# Nanobody substitutions at the interface with a BrnT family toxin

The target is a BrnT family toxin from Alphaproteobacteria.

Target sequence: MLEWDENKSRKCLEDQGFDFSIAYDFDFTTAVIFTDDRKDYGEIRYKAFNMIGIVLYNVVFTRRGENIRIISIRRVHKKEGKHYGF

Starting nanobody, numbered sequentially along the chain: QVQLVETGGGLVQAGGSLRLSCATSGFISYVIIMGWYRQAPGKERELVASITRNGDTGYADSVKGRFTISRDNAKNTISLEMNSLKPDDTAVYYCNILIFDGGLTNNWGQGTQVTVSS

The predicted pose of the binder on its target:
């Protein structure tokens, strides 16, 4: 089950024009997924990259019990996308 | 639908090594992340090591440099090589597979005990 901080989701909507519910349209089975195990997180996070339509997104998430917690979602610029093979 | 069976646990002295294995049933296209968790008595289950569908690995700070996660697609197994074991590594170790098929679903093994004596 997906979960997230509603305040962060609202801010994403205000700043970028979409909220975190866009993650339900995100296809994880074809995404490129990296780990981010930096010490200062206190947890392992994942960065998933894939297209929704013609726009590339980065979904950052972590594991919380049986849930997947969305940490952030952003659009990815063309230049950065090339680095991940998009 | 996915079945997970851990093997390789046991009793070992500090400084020793163990190799855990997790046998999995044919789960190629929907698997997102595979990993090992552990739970010591009175503590929450924690992620120890993970490997993504495209092979990217991650480790908890407490095991970096000592543990190595790997997978063998031909045998449908994932493994955790544990070196330089410490008493603090004592826990039940669980294999886990995250699947995306219309939603994100966790699949857990029954666990294998690792006990590290001083």
């Amino acid at each position: 089950m997906l979960e997230w901080d509603e305040n962060k989701s609202r801010k994403c909507l205000e700043d970028q024009g979409f909220d975190f519910s866009i993650a339900y349209d995100f296809d994880f089975t074809t995404a490129v997924i990296f780990t981010d195990d930096r010490k200062d997180y206190g947890e392992i996070r994942y960065k998933a990259f894939n297209m929704i339509g013609i726009v590339l997104y980065n979904v950052v998430f972590t594991r919380r019990g049986e849930n997947i917690r969305i940490i952030s979602i952003r659009r990815v610029h063309k230049k950065e996308g090339k680095h991940y093979g998009f | 639908q996915v079945q997970l069976v851990e093997t390789g646990g046991g009793l070992v002295q500090a400084g020793g090594s163990l190799r855990l294995s997790c046998a999995t049933s044919g789960f190629i296209s929907y698997v997102i992340i595979m990993g090992w968790y552990r739970q010591a008595p009175g503590k929450e289950r924690e992620l120890v090591a993970s490997i993504t569908r495209n092979g990217d690995t991650g480790y908890a700070d407490s095991v970096k440099g000592r543990f190595t996660i790997s997978r063998d697609n031909a045998k449908n197994t994932i493994s955790l090589e544990m070196n330089s074991l410490k008493p603090d590594d004592t826990a039940v170790y669980y294999c886990n597979i995250l699947i995306f098929d219309g939603g994100l679903t966790n699949n857990w093994g029954q666990g294998t005990q690792v006990t590290v004596s001083s």

All structures and outcomes described here are model predictions, and none is an experimental measurement.

## CDR2 beside the target's Thr35

Step 1 changes the binder's glycine 58 to arginine, and predicted binding is weaker. Gly58, in CDR2, only grazes the target's Thr35, Asp37 and Ile44, whereas arginine packs against Thr35 and Ile44. Although new contacts appear elsewhere, the binder's Ser50 loses its hydrogen bond and packing with target Tyr46, and its Thr57 loses a backbone hydrogen bond to target Thr35. The long side chain may displace CDR2 from a close fit.

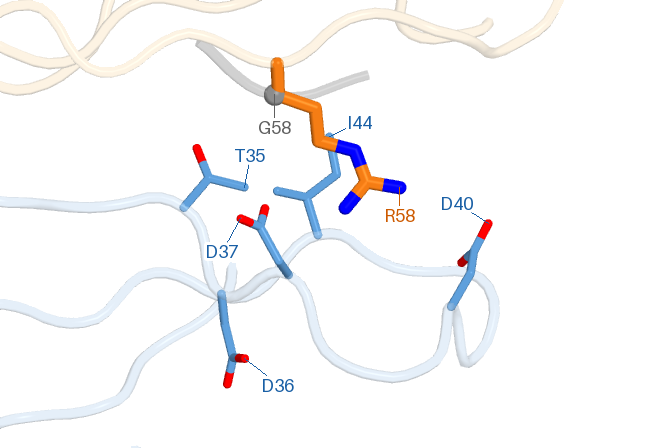
Glycine 58 to arginine, with the old side chain in gray, the new one in orange, and target residues including Thr35, Asp37 and Ile44 in blue. The close-ups each come from a single predicted structure, whose polar contacts are dashed; the text goes by what most predictions agree on, which may be fewer bonds.

Step 2, glycine 58 to glutamine, is also computed to be unfavorable relative to the starting design. The model cannot place this variant with confidence, so its contacts offer no explanation. The outcome is consistent with limited room for a side chain here, and the starting design remains the running best.

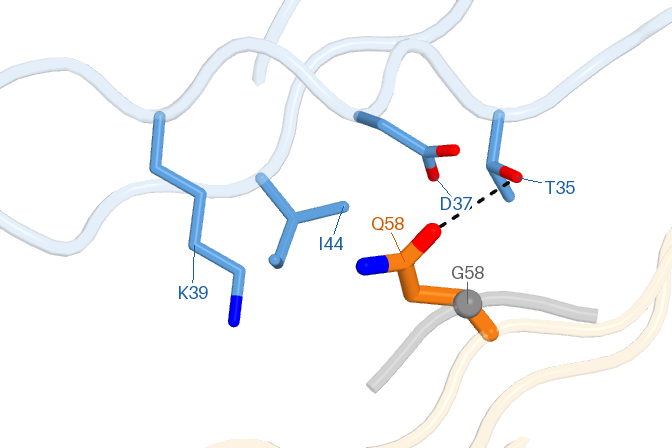
Glycine 58 to glutamine, near target Thr35, Asp37, Lys39 and Ile44.

## CDR3 and the surface around the target's Phe28

In step 3, leucine 104 to phenylalanine, predicted affinity increases. Leu104 in CDR3 packs against the target's Phe28 and Ile68, and phenylalanine keeps both while also reaching Leu2. The broader ring probably covers this hydrophobic patch more fully, outweighing the loss of contacts between binder Ile32 and target Thr29 and between binder Asn106 and the target's Glu66 backbone. This variant becomes the running best.

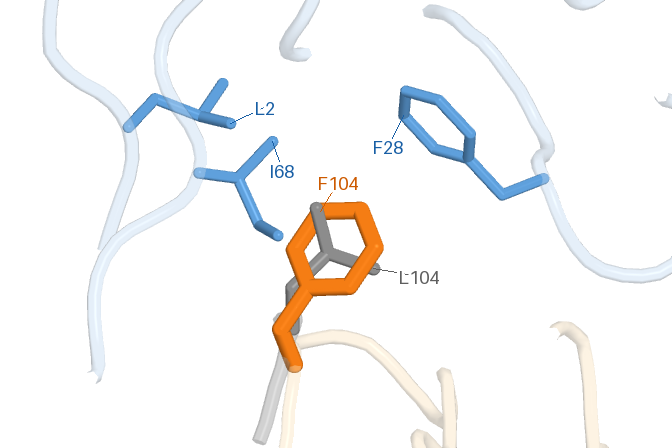
Leucine 104 to phenylalanine, with target Leu2, Phe28 and Ile68.

Step 4 combines glycine 58 to valine with phenylalanine 100 to valine, for a predicted loss. Val58 packs against the target's Thr35 and Ile44, but binder Ser50 stops packing on Tyr46, as it does with Arg58. In CDR3, Val100 retains the contact with target Thr29 but gives up the one with Phe28, which binder Ile32 also loses. Crowding at position 58 and reduced coverage at position 100 are both plausible causes, and this pair cannot separate them.

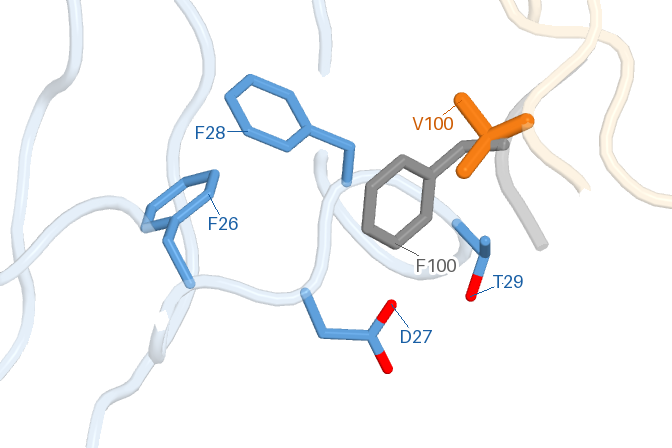
Phenylalanine 100 to valine, beside target Phe26, Asp27, Phe28 and Thr29.

Step 5 changes phenylalanine 104 to isoleucine, and the variant is predicted to bind worse. Like the original leucine, isoleucine contacts the target's Phe28 and Ile68 but falls short of Leu2. Added packing by binder Arg53 does not compensate. The comparison suggests that the patch rewards the reach of an aromatic ring as well as hydrophobicity, and Phe104 stays.

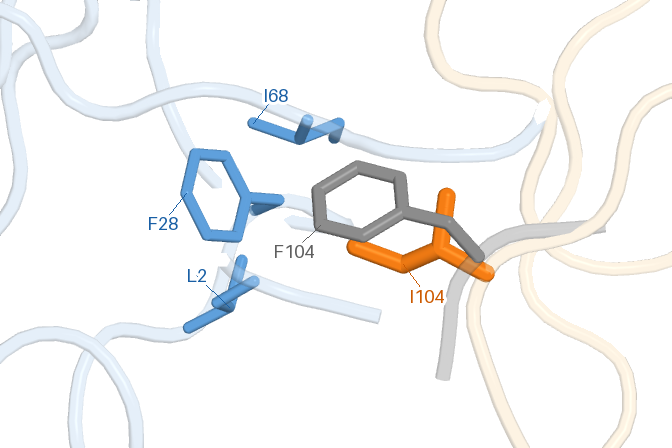
Phenylalanine 104 to isoleucine, with target Leu2, Phe28 and Ile68.

With step 6, phenylalanine 100 to tyrosine, predicted binding is essentially unchanged. Tyrosine preserves the packing on the target's Phe28 and Thr29, extends it to Asp27, and adds hydrogen bonds to the Phe26 backbone and, through its own backbone, to Thr29. These bonds may do little more than repay the cost of removing polar groups from water. The running best keeps Phe100.

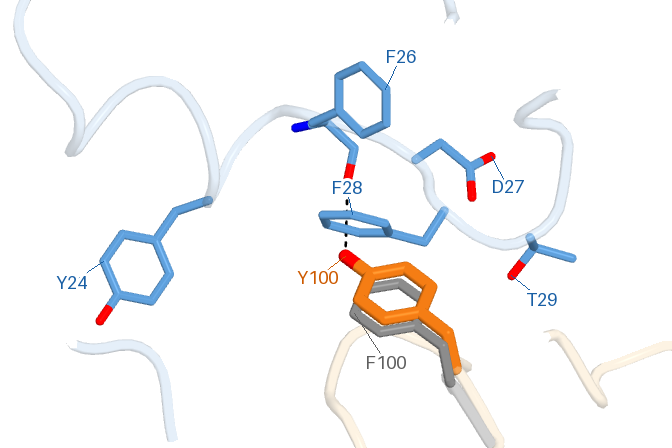
Phenylalanine 100 to tyrosine, with target Tyr24 and the stretch from Phe26 to Thr29.

## The target strand from Val32 to Thr35 and the Arg63 site

Step 7, asparagine 54 to glutamate, gives a predicted gain. Asn54 in CDR2 packs on the target's Val32 and hydrogen bonds to the backbone of its Ile33. Glutamate lacks that bond in this model but packs on both residues, while binder Phe100 gains packing on target Asp27 and a backbone hydrogen bond to Thr29. No salt bridge appears, so the benefit may come from the longer side chain lying along the strand. Glu54 is carried forward.

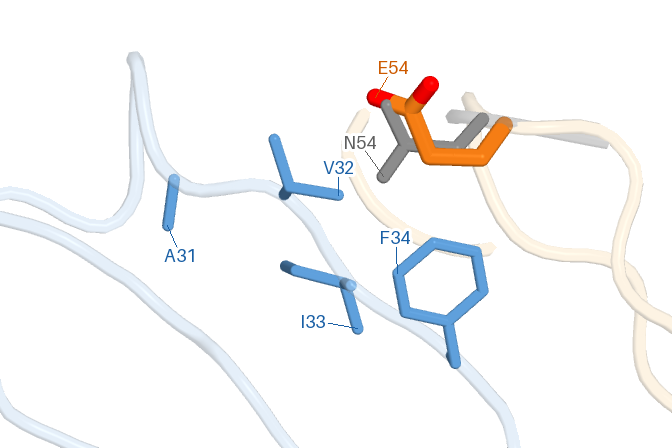
Asparagine 54 to glutamate, along target Ala31, Val32, Ile33 and Phe34.

Step 8 changes leucine 98 to histidine, and predicted affinity decreases sharply. In the running best, this CDR3 leucine packs against the target's Arg63, whose long side chain offers nonpolar surface as well as charge. The histidine variant yields no reliable binding geometry. A rigid, polar ring may be a poor substitute for leucine here, but there are no contacts to confirm this.

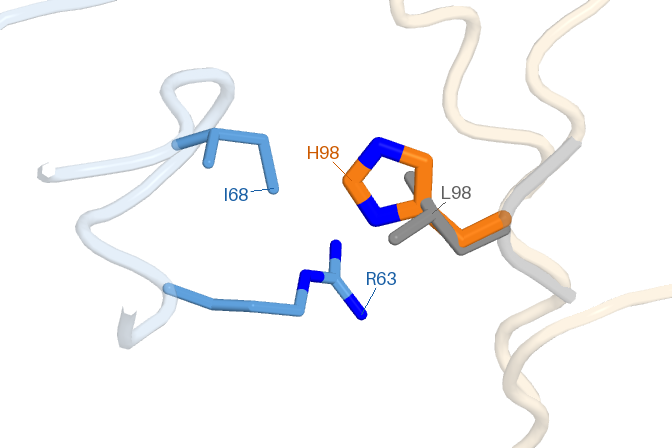
Leucine 98 to histidine, near target Arg63 and Ile68.

In step 9, leucine 98 to lysine, predicted binding is again much weaker. The arrangement of the complex is uncertain, leaving nothing to compare with leucine's packing on target Arg63. A positive charge beside that arginine could add repulsion, although the histidine result suggests a broader preference for leucine's shape and nonpolar character. Leu98 is retained.

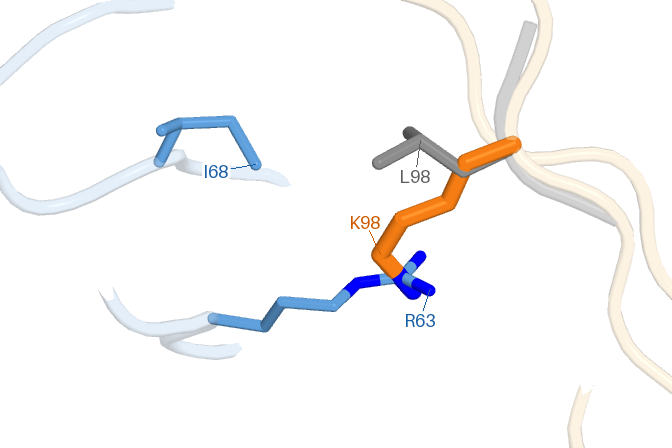
Leucine 98 to lysine, with the variant laid onto the earlier design's pose beside target Arg63 and Ile68.

Step 10, aspartate 56 to serine, is computed to be favorable. Both residues at this CDR2 position pack on the target's Phe34 and hydrogen bond to the Thr35 backbone, so the contacts do not explain the difference. One possibility is that a small neutral hydroxyl makes the bond without the cost of partly burying a charge. Ser56 joins the running best.

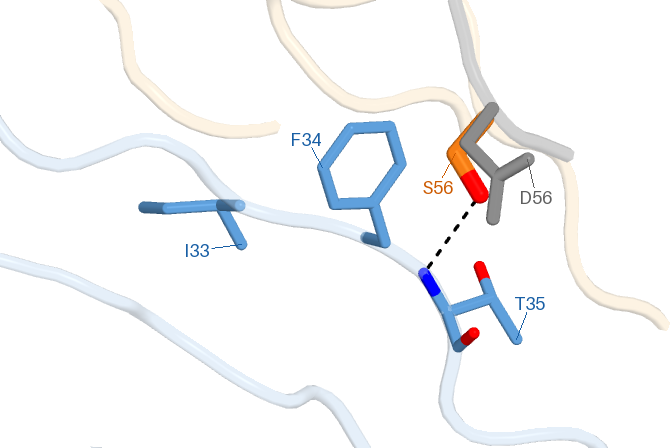
Aspartate 56 to serine, with target Ile33, Phe34 and Thr35.

Step 11 pairs serine 56 to alanine with phenylalanine 100 to leucine, and the result is a large predicted loss. Ala56 still packs on the target's Phe34 but has no hydroxyl to bond with the Thr35 backbone. Leu100 keeps packing on target Thr29 while losing Asp27, Phe28 and the backbone hydrogen bond to Thr29. Binder Ile32 also loses contact with target Ile33. Either substitution could be responsible, and neither is kept.

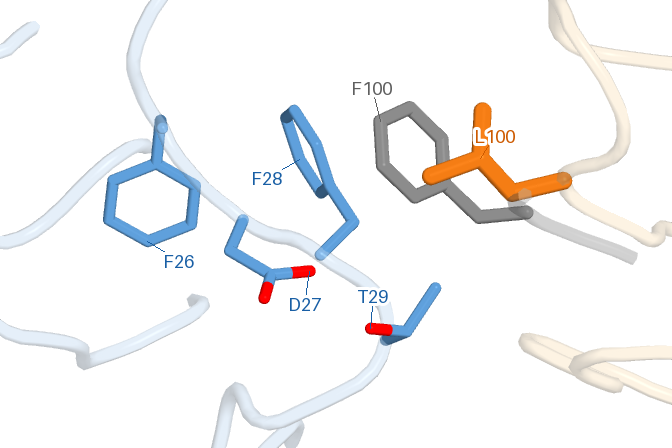
Phenylalanine 100 to leucine, beside target Phe26, Asp27, Phe28 and Thr29.

## CDR1 and the neighboring loops

Step 12 introduces serine 29 to aspartate together with arginine 53 to lysine, and predicted binding is stronger. Position 29 in CDR1 has no persistent target contact before or after. In CDR2, Arg53 hydrogen bonds to the backbone of the target's Thr29 and Ala31, whereas lysine keeps only the Ala31 bond. Binder Phe100 also stops packing on target Thr29. These contacts do not account for the gain, which cannot be assigned to either substitution alone. Both enter the running best.

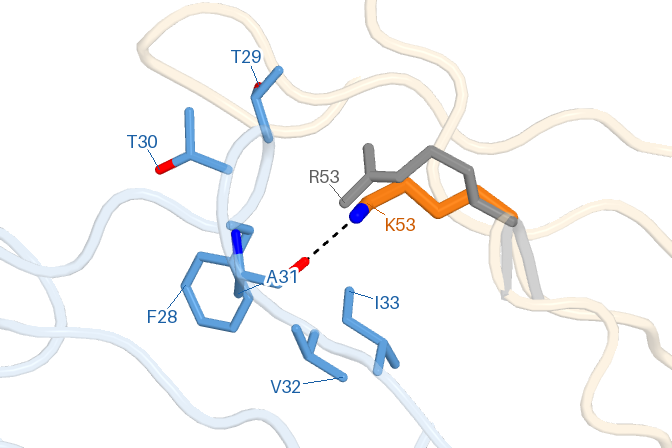
Arginine 53 to lysine, with the target segment from Phe28 to Ile33.

After step 13, isoleucine 32 to serine, the binder is predicted to bind far worse. Ile32 in CDR1 packs against the target's Phe28 and Ile33, which the small, polar serine only brushes. Despite some new contacts elsewhere, binder Tyr30, Lys53 and Phe100 lose interactions with target Thr29, Ala31 and Asp27, respectively. Isoleucine therefore appears to fill a hydrophobic space and to help position the surrounding loops, and it stays.

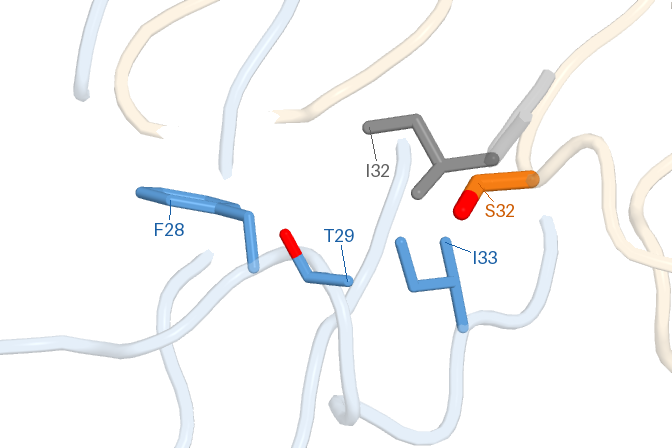
Isoleucine 32 to serine, with target Phe28, Thr29 and Ile33.

Step 14 changes aspartate 101 to proline, and predicted affinity decreases. Neither residue at this CDR3 position makes more than marginal contact with the target's Thr29, but the adjacent Phe100 loses its backbone hydrogen bond to that threonine. Proline restricts backbone geometry and may shift the loop out of the shape this bond requires. The running best keeps Asp101.

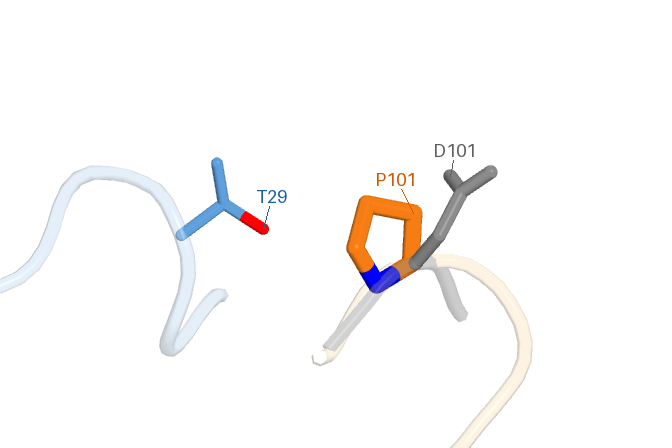
Aspartate 101 to proline, near target Thr29.

## The target face bearing Tyr46, Phe61 and Arg63

Step 15, leucine 98 to tyrosine, is computed to be strongly unfavorable. Tyrosine maintains packing on the target's Arg63 and adds Ile68, and binder Phe100 regains packing on Thr29. However, the framework residue Trp108 loses its hydrogen bond to target Glu66. Taken with histidine and lysine, this suggests a site that accommodates bulkier or more polar side chains poorly, even when they touch more of the target. Leu98 remains.

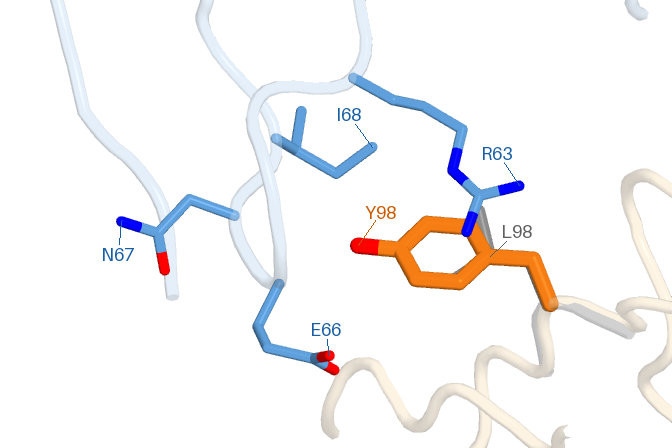
Leucine 98 to tyrosine, with target Arg63, Glu66, Asn67 and Ile68.

Step 16, the binder's isoleucine 33 to threonine, produces a predicted loss. This CDR1 isoleucine packs against the target's Tyr46 and Phe61, while threonine reaches only Tyr46. New contacts from binder Lys53 and Ser56 do not make up the difference. The shorter, more polar side chain probably leaves the aromatic surface less well covered, and isoleucine is kept.

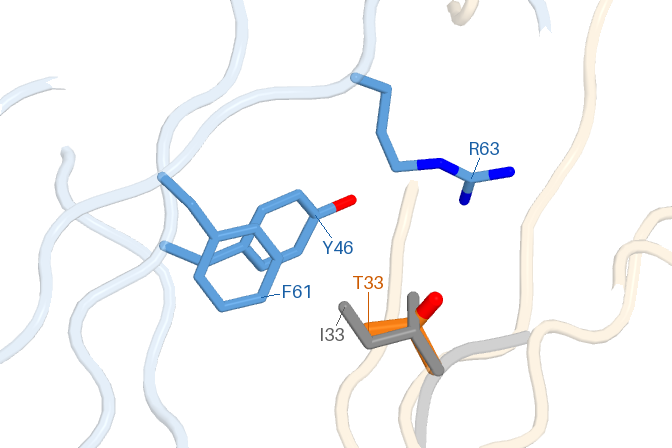
Isoleucine 33 to threonine, with target Tyr46, Phe61 and Arg63.

## The overall interface

The best design overall is the one from step 12. It carries serine 29 to aspartate, arginine 53 to lysine, asparagine 54 to glutamate, aspartate 56 to serine and leucine 104 to phenylalanine. It is predicted to bind far better than the starting nanobody, and its interface is modeled with confidence.

Final sequence: QVQLVETGGGLVQAGGSLRLSCATSGFIDYVIIMGWYRQAPGKERELVASITKEGSTGYADSVKGRFTISRDNAKNTISLEMNSLKPDDTAVYYCNILIFDGGFTNNWGQGTQVTVSS

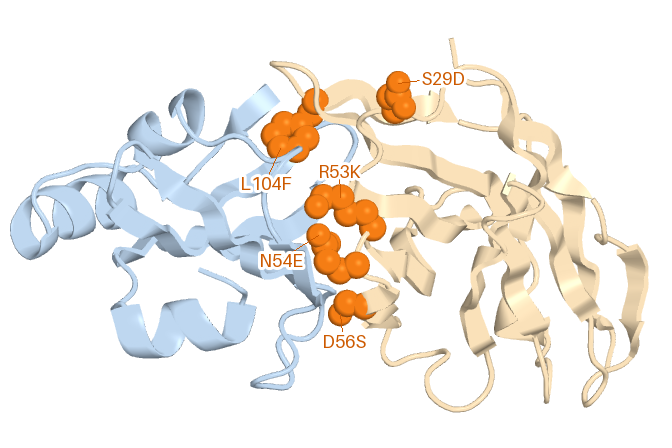
The whole final complex, with the target in pale blue, the binder in pale orange and the side chains that differ from the start as orange spheres.

The predictions favor close hydrophobic coverage around the target's Phe28. The binder supplies this with Ile32, an aromatic ring at position 100, where phenylalanine and tyrosine perform alike, and Phe104, which also spans target Leu2 and Ile68. Binder Ile33 covers the target's Tyr46 and Phe61. Beside target Arg63, the preferred residue is Leu98, accompanied by hydrogen bonds from binder Tyr37, Asn96 and Asn106 to that arginine and from Asn106 and Trp108 to target Glu66.

Along the target's Ala31 to Thr35, the predictions favor a CDR2 that lies close and hydrogen bonds to the backbone through Thr52, Lys53, Glu54 and Ser56. Glu54 combines its packing with a bond to the target's Ile33 backbone in the final model, and a small, neutral hydroxyl suits position 56. The changes to avoid, according to the predictions, are long side chains in place of Gly58, bulky or polar replacements for Leu98, small polar residues at positions 32 and 33, loss of the ring at 104, and proline at 101.